Mutating a minibinder against a Priestia DinB-like protein

The target is a DinB-like domain-containing protein from Priestia.

Target sequence: MNSYCEMVFNQINVNIHSLTAIINDVTEEELAYRPLPHKRSIQELLQHLCLICSADYYISLGYSADKMNDFYLQHPAYTKLELKAALVEGFNQLKAAYSSFDEQKLFSLQTSYWGCTYTRFEWLLEIQSHLYHHRAELYTLLTCYRRNGLDVVLFE

Starting binder sequence: NSDEAEERNPDTPKGRLKRARRFVRIVIPEPTLAELSALIAQFEKRLAYSRENYTPGNEVQTEPILMLEVTIRELKKYRAEQAIKYAASGGAGQ

Here is the predicted structure of the unmutated complex.
């Protein structure tokens, strides 16, 4: 694997480990918590988070909106086991894909179905950023619900 | 040690096998047979989706499919081993 990709995967792995710990700690009551009627529940947010590596990778391959809608419909994750499995499997697939890319492929441009164009390396950075964004959202919602911090190591 | 270096390389069969085995230990440290079967079914659905959307000649899609195939194979192997273990211990401890 390219050494710069290895560094980005180290940061993605921080998310994989901390999100796994959060999933292990979350209660069934908390999974059902919806802060507002038009916002995701904790379970819906976790399902989104757990699919980021797979979904954003497919988007970076040029998958259409219809293919992505099919992906989300065909791969629901409801239980903690299913959520953790989706998260870690998506990480492993993403790592397998980027391990095969030479520098020329890493610099090649890939366009999402909504018209965002990044290099393959930029798409990996987008995945890292997308994970951190929603991890922060999840942490905030859970701490607000509990009125307390989480006993979870977010970095390391 | 070349075996250890090969195991750390994600592009090799041994590297894929190590990640598949680590996956099982992280996600389900003490799985029931029912949990293993549910996980295998979940991953077989993901593999079917990946194969359905595979573009012939697109090498970019190959490595993720190979990783998923190895993961499913290792889960099935683990389930078979656990089934034998539970059968062997059930008569003695149950």
């Amino acid at each position: 694997m390219n050494s710069y990709c290895e560094m980005v995967f180290n940061q993605i792995n921080v998310n994989i480990h901390s999100l796994t710990a959060i999933i292990n700690d979350v209660t069934e009551e908390e999974l059902a918590y919806r802060p507002l009627p038009h916002k995701r529940s904790i379970q819906e947010l976790l399902q989104h988070l757990c699919l980021i590596c797979s979904a954003d990778y497919y988007i970076s391959l040029g998958y259409s909106a219809d293919k992505m809608n099919d992906f989300y419909l065909q791969h629901p994750a409801y239980t903690k086991l299913e959520l953790k499995a989706a998260l870690v499997e998506g990480f492993n697939q993403l790592k397998a894909a980027y391990s095969s890319f030479d520098e020329q492929k890493l610099f090649s441009l890939q366009t999402s179905y909504w018209g965002c164009t990044y290099t393959r390396f930029e798409w990996l950075l987008e995945i890292q950023s997308h994970l951190y964004h929603h991890r922060a959202e999840l942490y905030t919602l859970l701490t607000c619900y509990r009125r307390n911090g989480l006993d979870v190591v977010l970095f390391e | 040690n070349s075996d250890e270096a090969e195991e750390r390389n994600p592009d090799t069969p041994k590297g894929r096998l190590k990640r598949a085995r680590r996956f099982v230990r992280i996600v389900i440290p003490e799985p029931t047979l029912a949990e293993l079967s549910a996980l295998i079914a979940q991953f077989e659905k993901r593999l079917a989706y990946s194969r359905e959307n595979y573009t012939p000649g697109n090498e970019v899609q190959t490595e993720p499919i190979l990783m998923l195939e190895v993961t499913i194979r290792e889960l099935k192997k683990y389930r078979a081993e656990q089934a034998i273990k539970y059968a062997a211990s059930g008569g003695a401890g149950q």

All structures here are computed, and every effect on binding is predicted from them rather than measured.

1. What does Y49L, in the binder's third helix, do?
Result: It comes out far behind the starting design in the prediction. Tyr49 lies against target Tyr58, Tyr63, Phe71 and His75 and hydrogen-bonds to the backbone of Lys67. With leucine, the binder cannot be placed reliably, perhaps because both ring and hydroxyl are gone.

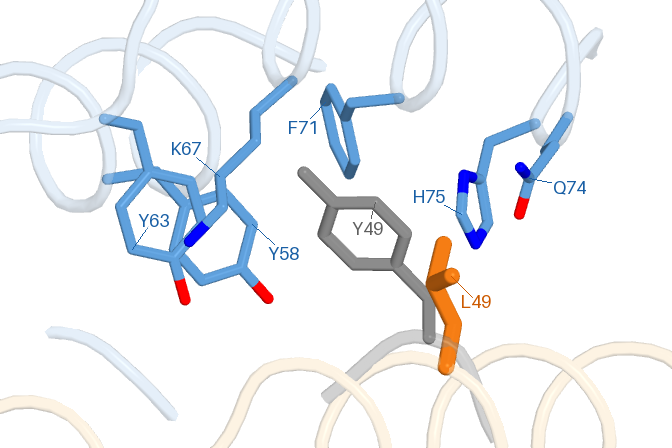
Y49L overlaid on the earlier pose, with the old side chain gray, the new one orange and target residues, including Tyr58, Tyr63, Phe71 and His75, blue. Each close-up shows one of several predicted models, with close polar atoms joined by dashes; the text counts only contacts that most of the models share.

2. How does the loop mutation D11N fare?
Result: Predicted affinity is much higher, and this becomes the current lead. Asp11 rested against target Ser99, whereas Asn11 meets target Ala96 and hydrogen-bonds to its backbone. An amide can donate a hydrogen bond where a carboxylate cannot, which may explain the gain. The binder also shifts, moving its Gln42 from target Glu82 to Pro76.

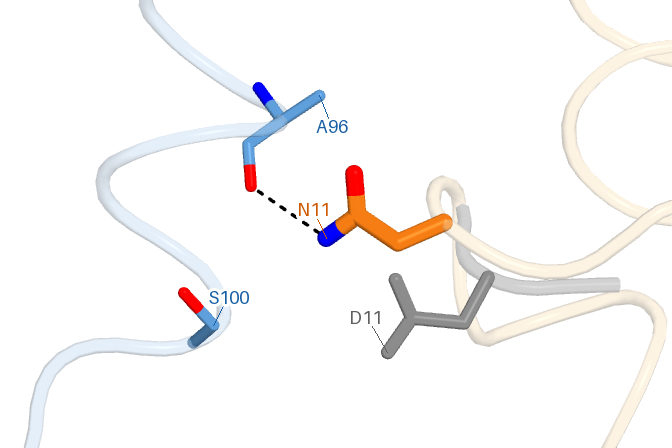
D11N near target Ala96 and Ser100, with the old binder overlaid on the new pose.

3. What follows from E63R in the fourth helix?
Result: It is predicted to destabilize the complex greatly. Glu63 has no consistent partner, while Arg63 reaches target Ala96 and hydrogen-bonds to Ser100. The binder moves and its Asn11 loses hold of target Ala96, apparently a poor exchange.

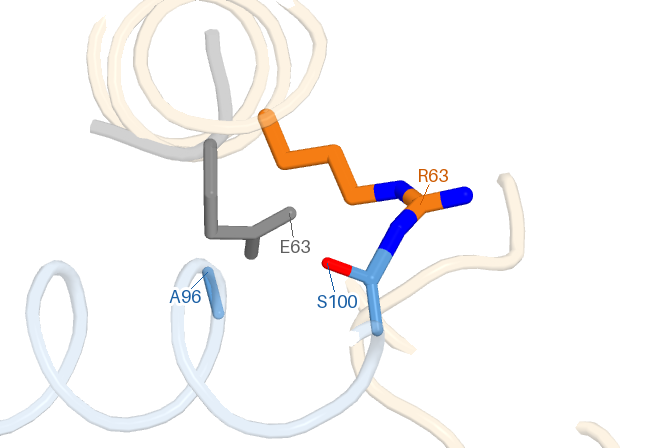
E63R near target Ala96 and Ser100, with the old binder overlaid on the new pose.

4. What does R19L do in the second helix?
Result: It is expected to hurt badly. Arg19 only grazes target Asn92, Gln93 and Ala96; Leu19 lies against Asn92 and bonds to it through its own backbone. Elsewhere, binder Arg22 gains hydrogen bonds to target Asn13 and His17, while packing against target Gln74, Pro76 and Leu81 is reduced. Those losses may outweigh the gains.

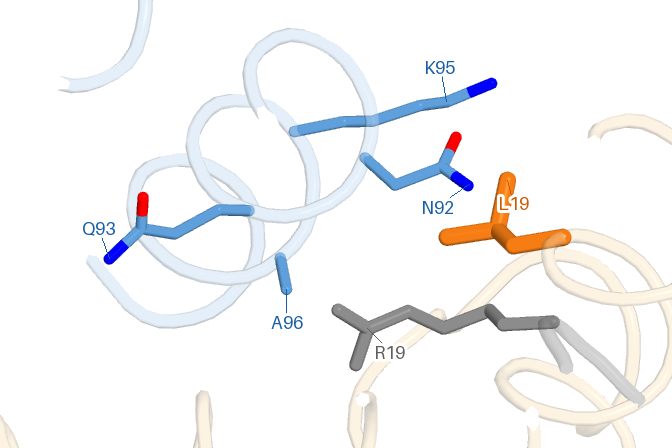
R19L beside target Asn92, Gln93, Lys95 and Ala96.

5. And reversing that charge with R19E?
Result: The variant falls far behind in the prediction. Glu19 merely brushes target Asn92 and Lys95, forming no salt bridge. The cost may come from a shift that separates binder Pro10 from target Ala96 and binder Gln42 from target Pro76.

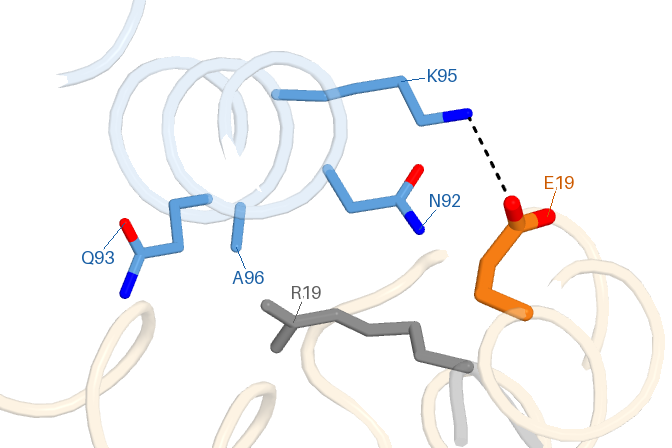
R19E beside target Asn92, Gln93, Lys95 and Ala96.

6. Does I28V, in the second helix, matter?
Result: Predicted affinity is lower. Valine is one carbon smaller, but both side chains touch target Leu81, so the contacts leave the drop unexplained.

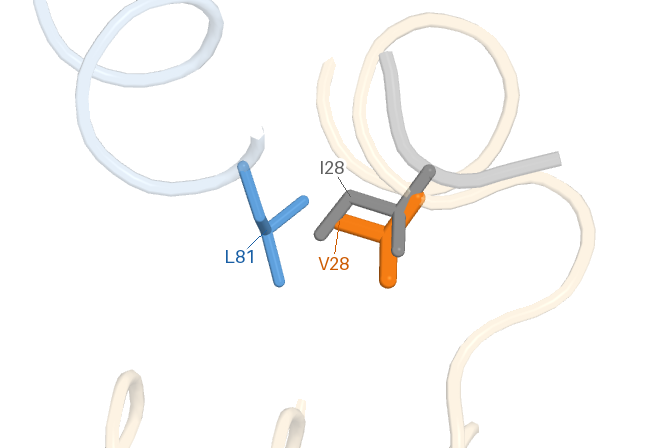
I28V next to target Leu81.

7. What happens with P31A, in a loop?
Result: It is predicted to be beneficial, making D11N/P31A the current lead. Pro31 had no lasting contact, but Ala31 settles against target Leu81. Binder Leu39 joins it there as Glu35 withdraws. Removing proline's constraint may let nonpolar groups fit around this leucine.

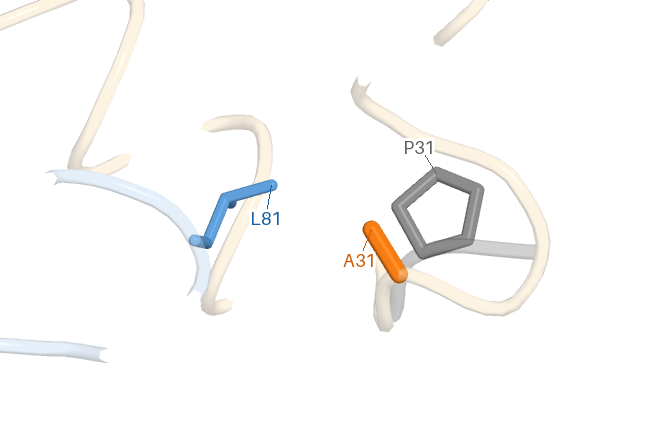
P31A next to target Leu81.

8. How does E63R behave with Ala31 present?
Result: It is again predicted to be strongly deleterious. Glu63 still lacks a regular partner, and the arginine variant yields no trustworthy binding geometry from which to read a cause.

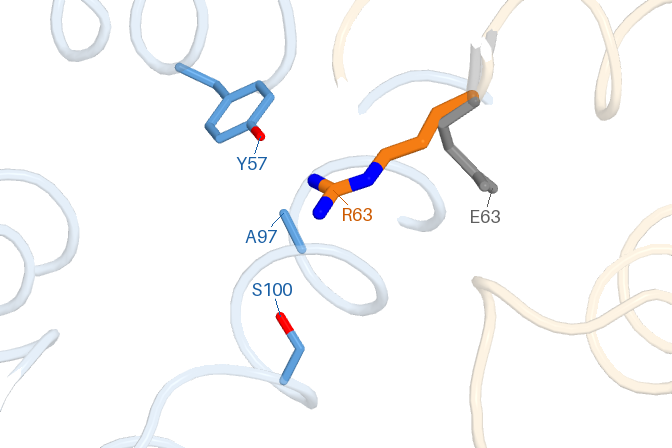
E63R overlaid on the earlier pose, near target Tyr57, Ala97 and Ser100.

9. What is the effect of Y49R?
Result: It is expected to hurt. In the current lead, Tyr49 hydrogen-bonds to target Asp70 and leans on Gln74. Arg49 keeps the Gln74 contact and forms a salt bridge with Asp70, but binder Phe23 leaves target Glu89. A ring may suit this spot better than a flexible, charged chain.

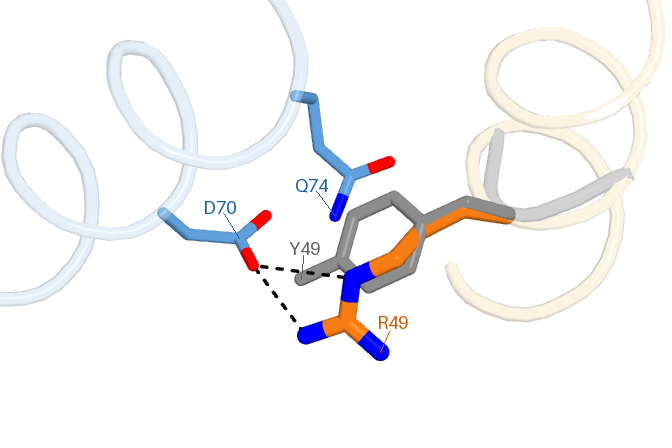
Y49R with target Asp70 and Gln74.

10. What about Y49H?
Result: It is predicted to be neutral and is not kept. Like tyrosine, His49 hydrogen-bonds to target Asp70 and touches Gln74, and it also packs against Asp70. A smaller polar ring seems sufficient, although binder Gln42 loses its bond to the backbone of target Pro76.

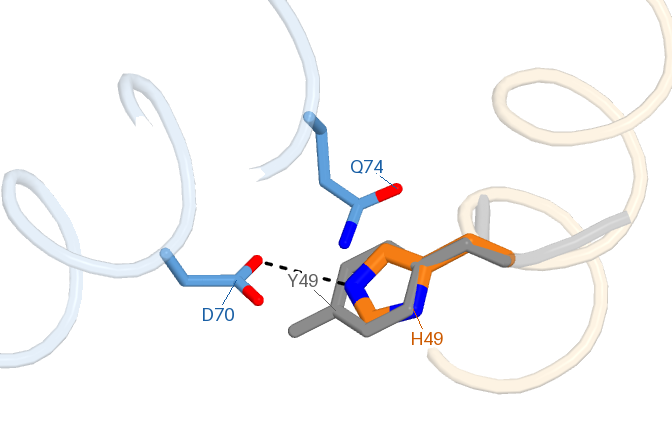
Y49H with target Asp70 and Gln74.

11. How does adding a charge through I28D turn out?
Result: Predicted affinity is about the same, and the current lead stands. Ile28 now only skims target Leu81, and Asp28 only skims Lys84, so little packing seems at stake. Binder Val27 loses target Lys84, Ala85 and Val88, while binder Ile26 picks up Val88, possibly compensating.

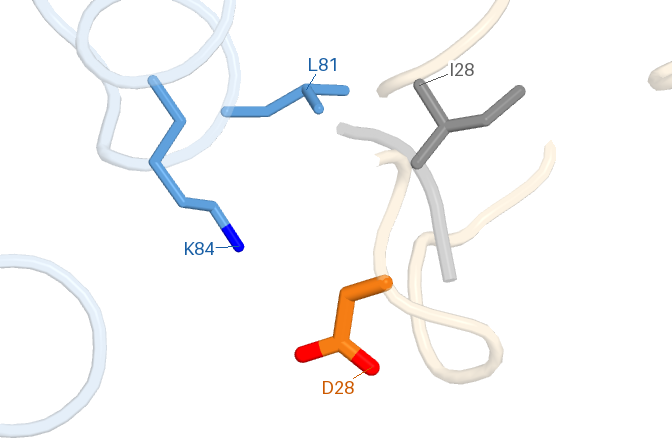
I28D near target Leu81 and Lys84.

12. What does R22E, in the second helix, change?
Result: It comes out ahead in the prediction, and D11N/P31A/R22E is now the current lead. Neither Arg22 nor Glu22 touches the target consistently, so contacts do not account for the gain. A longer-range electrostatic effect is one possibility.

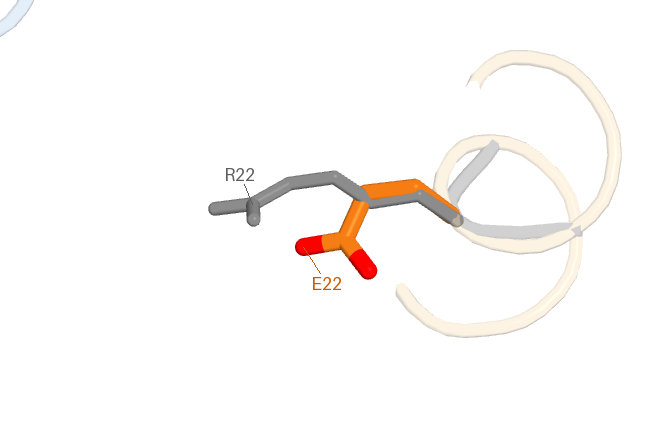
R22E, with no target residue close enough to be drawn.

13. How does L39I fare in the third helix?
Result: It is predicted to destabilize the complex. Leu39 sits against target Leu81 and Ala85, which Ile39 scarcely reaches, and binder Phe23 loses target Glu89. Branching closer to the backbone probably fits this nonpolar patch less well.

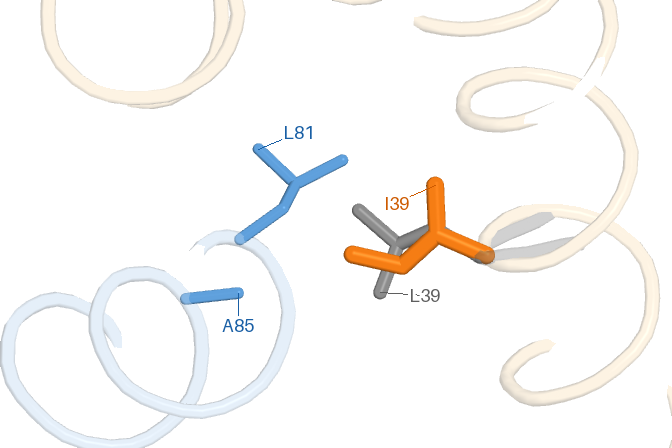
L39I beside target Leu81 and Ala85.

14. What does Y49H do with Glu22 present?
Result: The prediction puts it level with the current lead, so Tyr49 stays. Here tyrosine contacts only target Gln74. Histidine keeps that contact and adds packing and a hydrogen bond with Asp70, suggesting that engaging Asp70 brings little by itself.

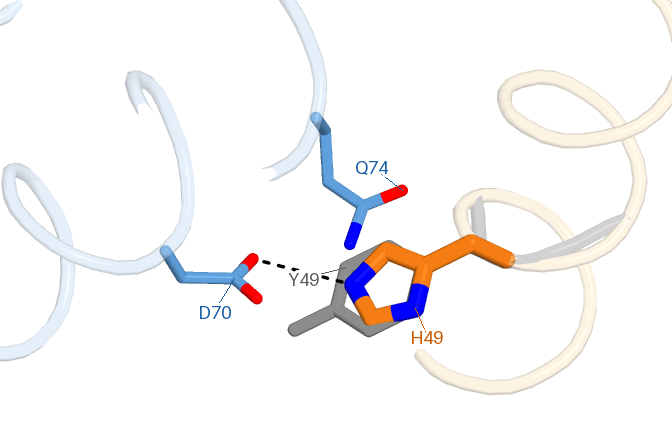
Y49H near target Asp70 and Gln74.

15. And R19L in this background?
Result: It is predicted to be neutral and is not carried forward. Leu19 replaces arginine's glancing contacts with packing on target Asn92. Binder Ile26 gains target Thr20 and binder Arg46 bonds to the backbone of target Gln74, while binder Val60 loses target Tyr63. The contrast with step 4 points to P31A/R22E, though neither mutation can be singled out.

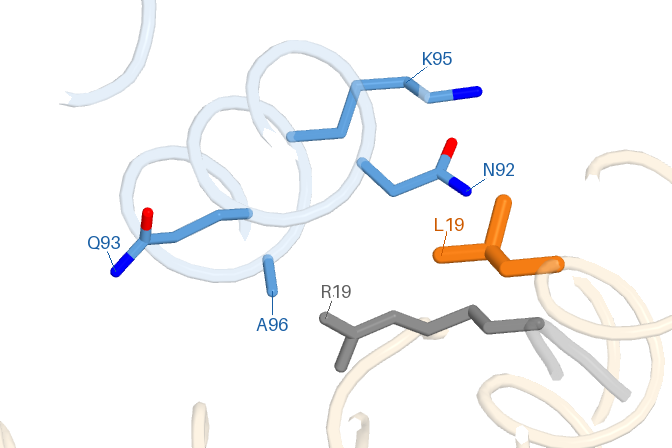
R19L near target Asn92, Gln93, Lys95 and Ala96.

16. What comes of E35K in the third helix?
Result: Predicted affinity is much lower. Glu35 hardly meets target Leu81, whereas Lys35 lies against it. The binder shifts, its Ala31 and Leu39 lose Leu81, and its Arg19 approaches the like-charged target Lys95. Lysine may be displacing better nonpolar partners.

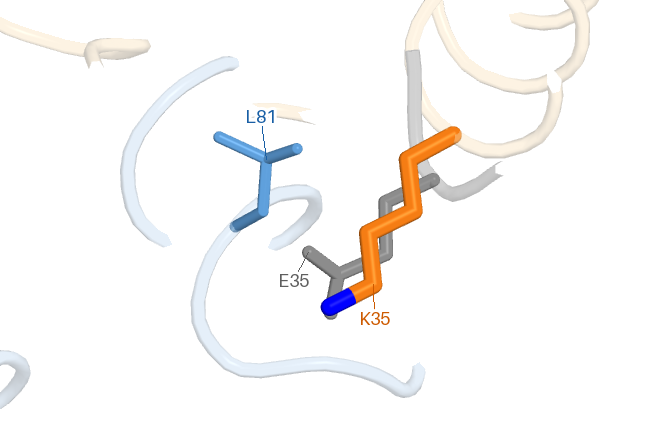
E35K next to target Leu81.

The best design of the series is D11N/P31A/R22E, which comes out far ahead of the start in the prediction and has a confidently modelled interface.

Its sequence: NSDEAEERNPNTPKGRLKRAREFVRIVIPEATLAELSALIAQFEKRLAYSRENYTPGNEVQTEPILMLEVTIRELKKYRAEQAIKYAASGGAGQ

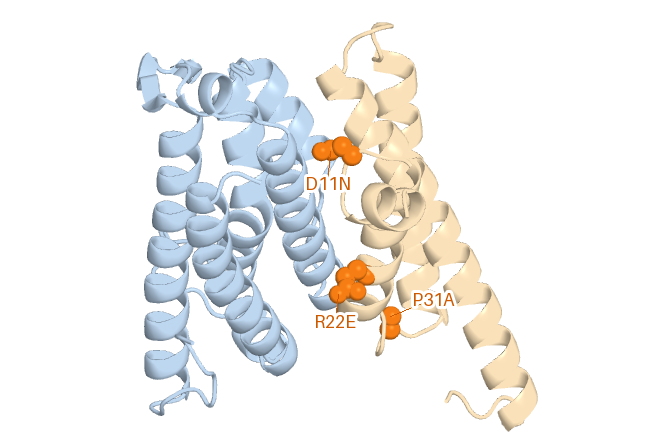
The whole final complex, with the target pale blue, the binder pale orange and the side chains that differ from the start as orange spheres.

The predictions favor a binder that covers target Leu81, Ala85 and Val88 with nonpolar side chains, here Phe23, Val27, Ala31 and Leu39. They also favor a neutral amide at binder position 11, bonded to the backbone of target Ala96, with binder Pro10 packing alongside. Binder position 49 does best with a ring that can hydrogen-bond, either tyrosine or histidine, and position 22 with glutamate over arginine.

Other binder residues complete the modelled interface but, like Pro10, Phe23 and Val27, are never varied. Gln42 hydrogen-bonds to target Pro76 and Glu82, Arg46 bonds to target His75 and pairs with Glu89, and Val60 lies against target Tyr58, Leu61 and Tyr63.

On the binder, the predictions disfavor Arg63, Lys35, Glu19, Ile39, Val28, and leucine or arginine at position 49, while Leu19 depends on its background. More generally, they warn against gaining a local contact at the expense of the existing ones around target Leu81 and Ala96.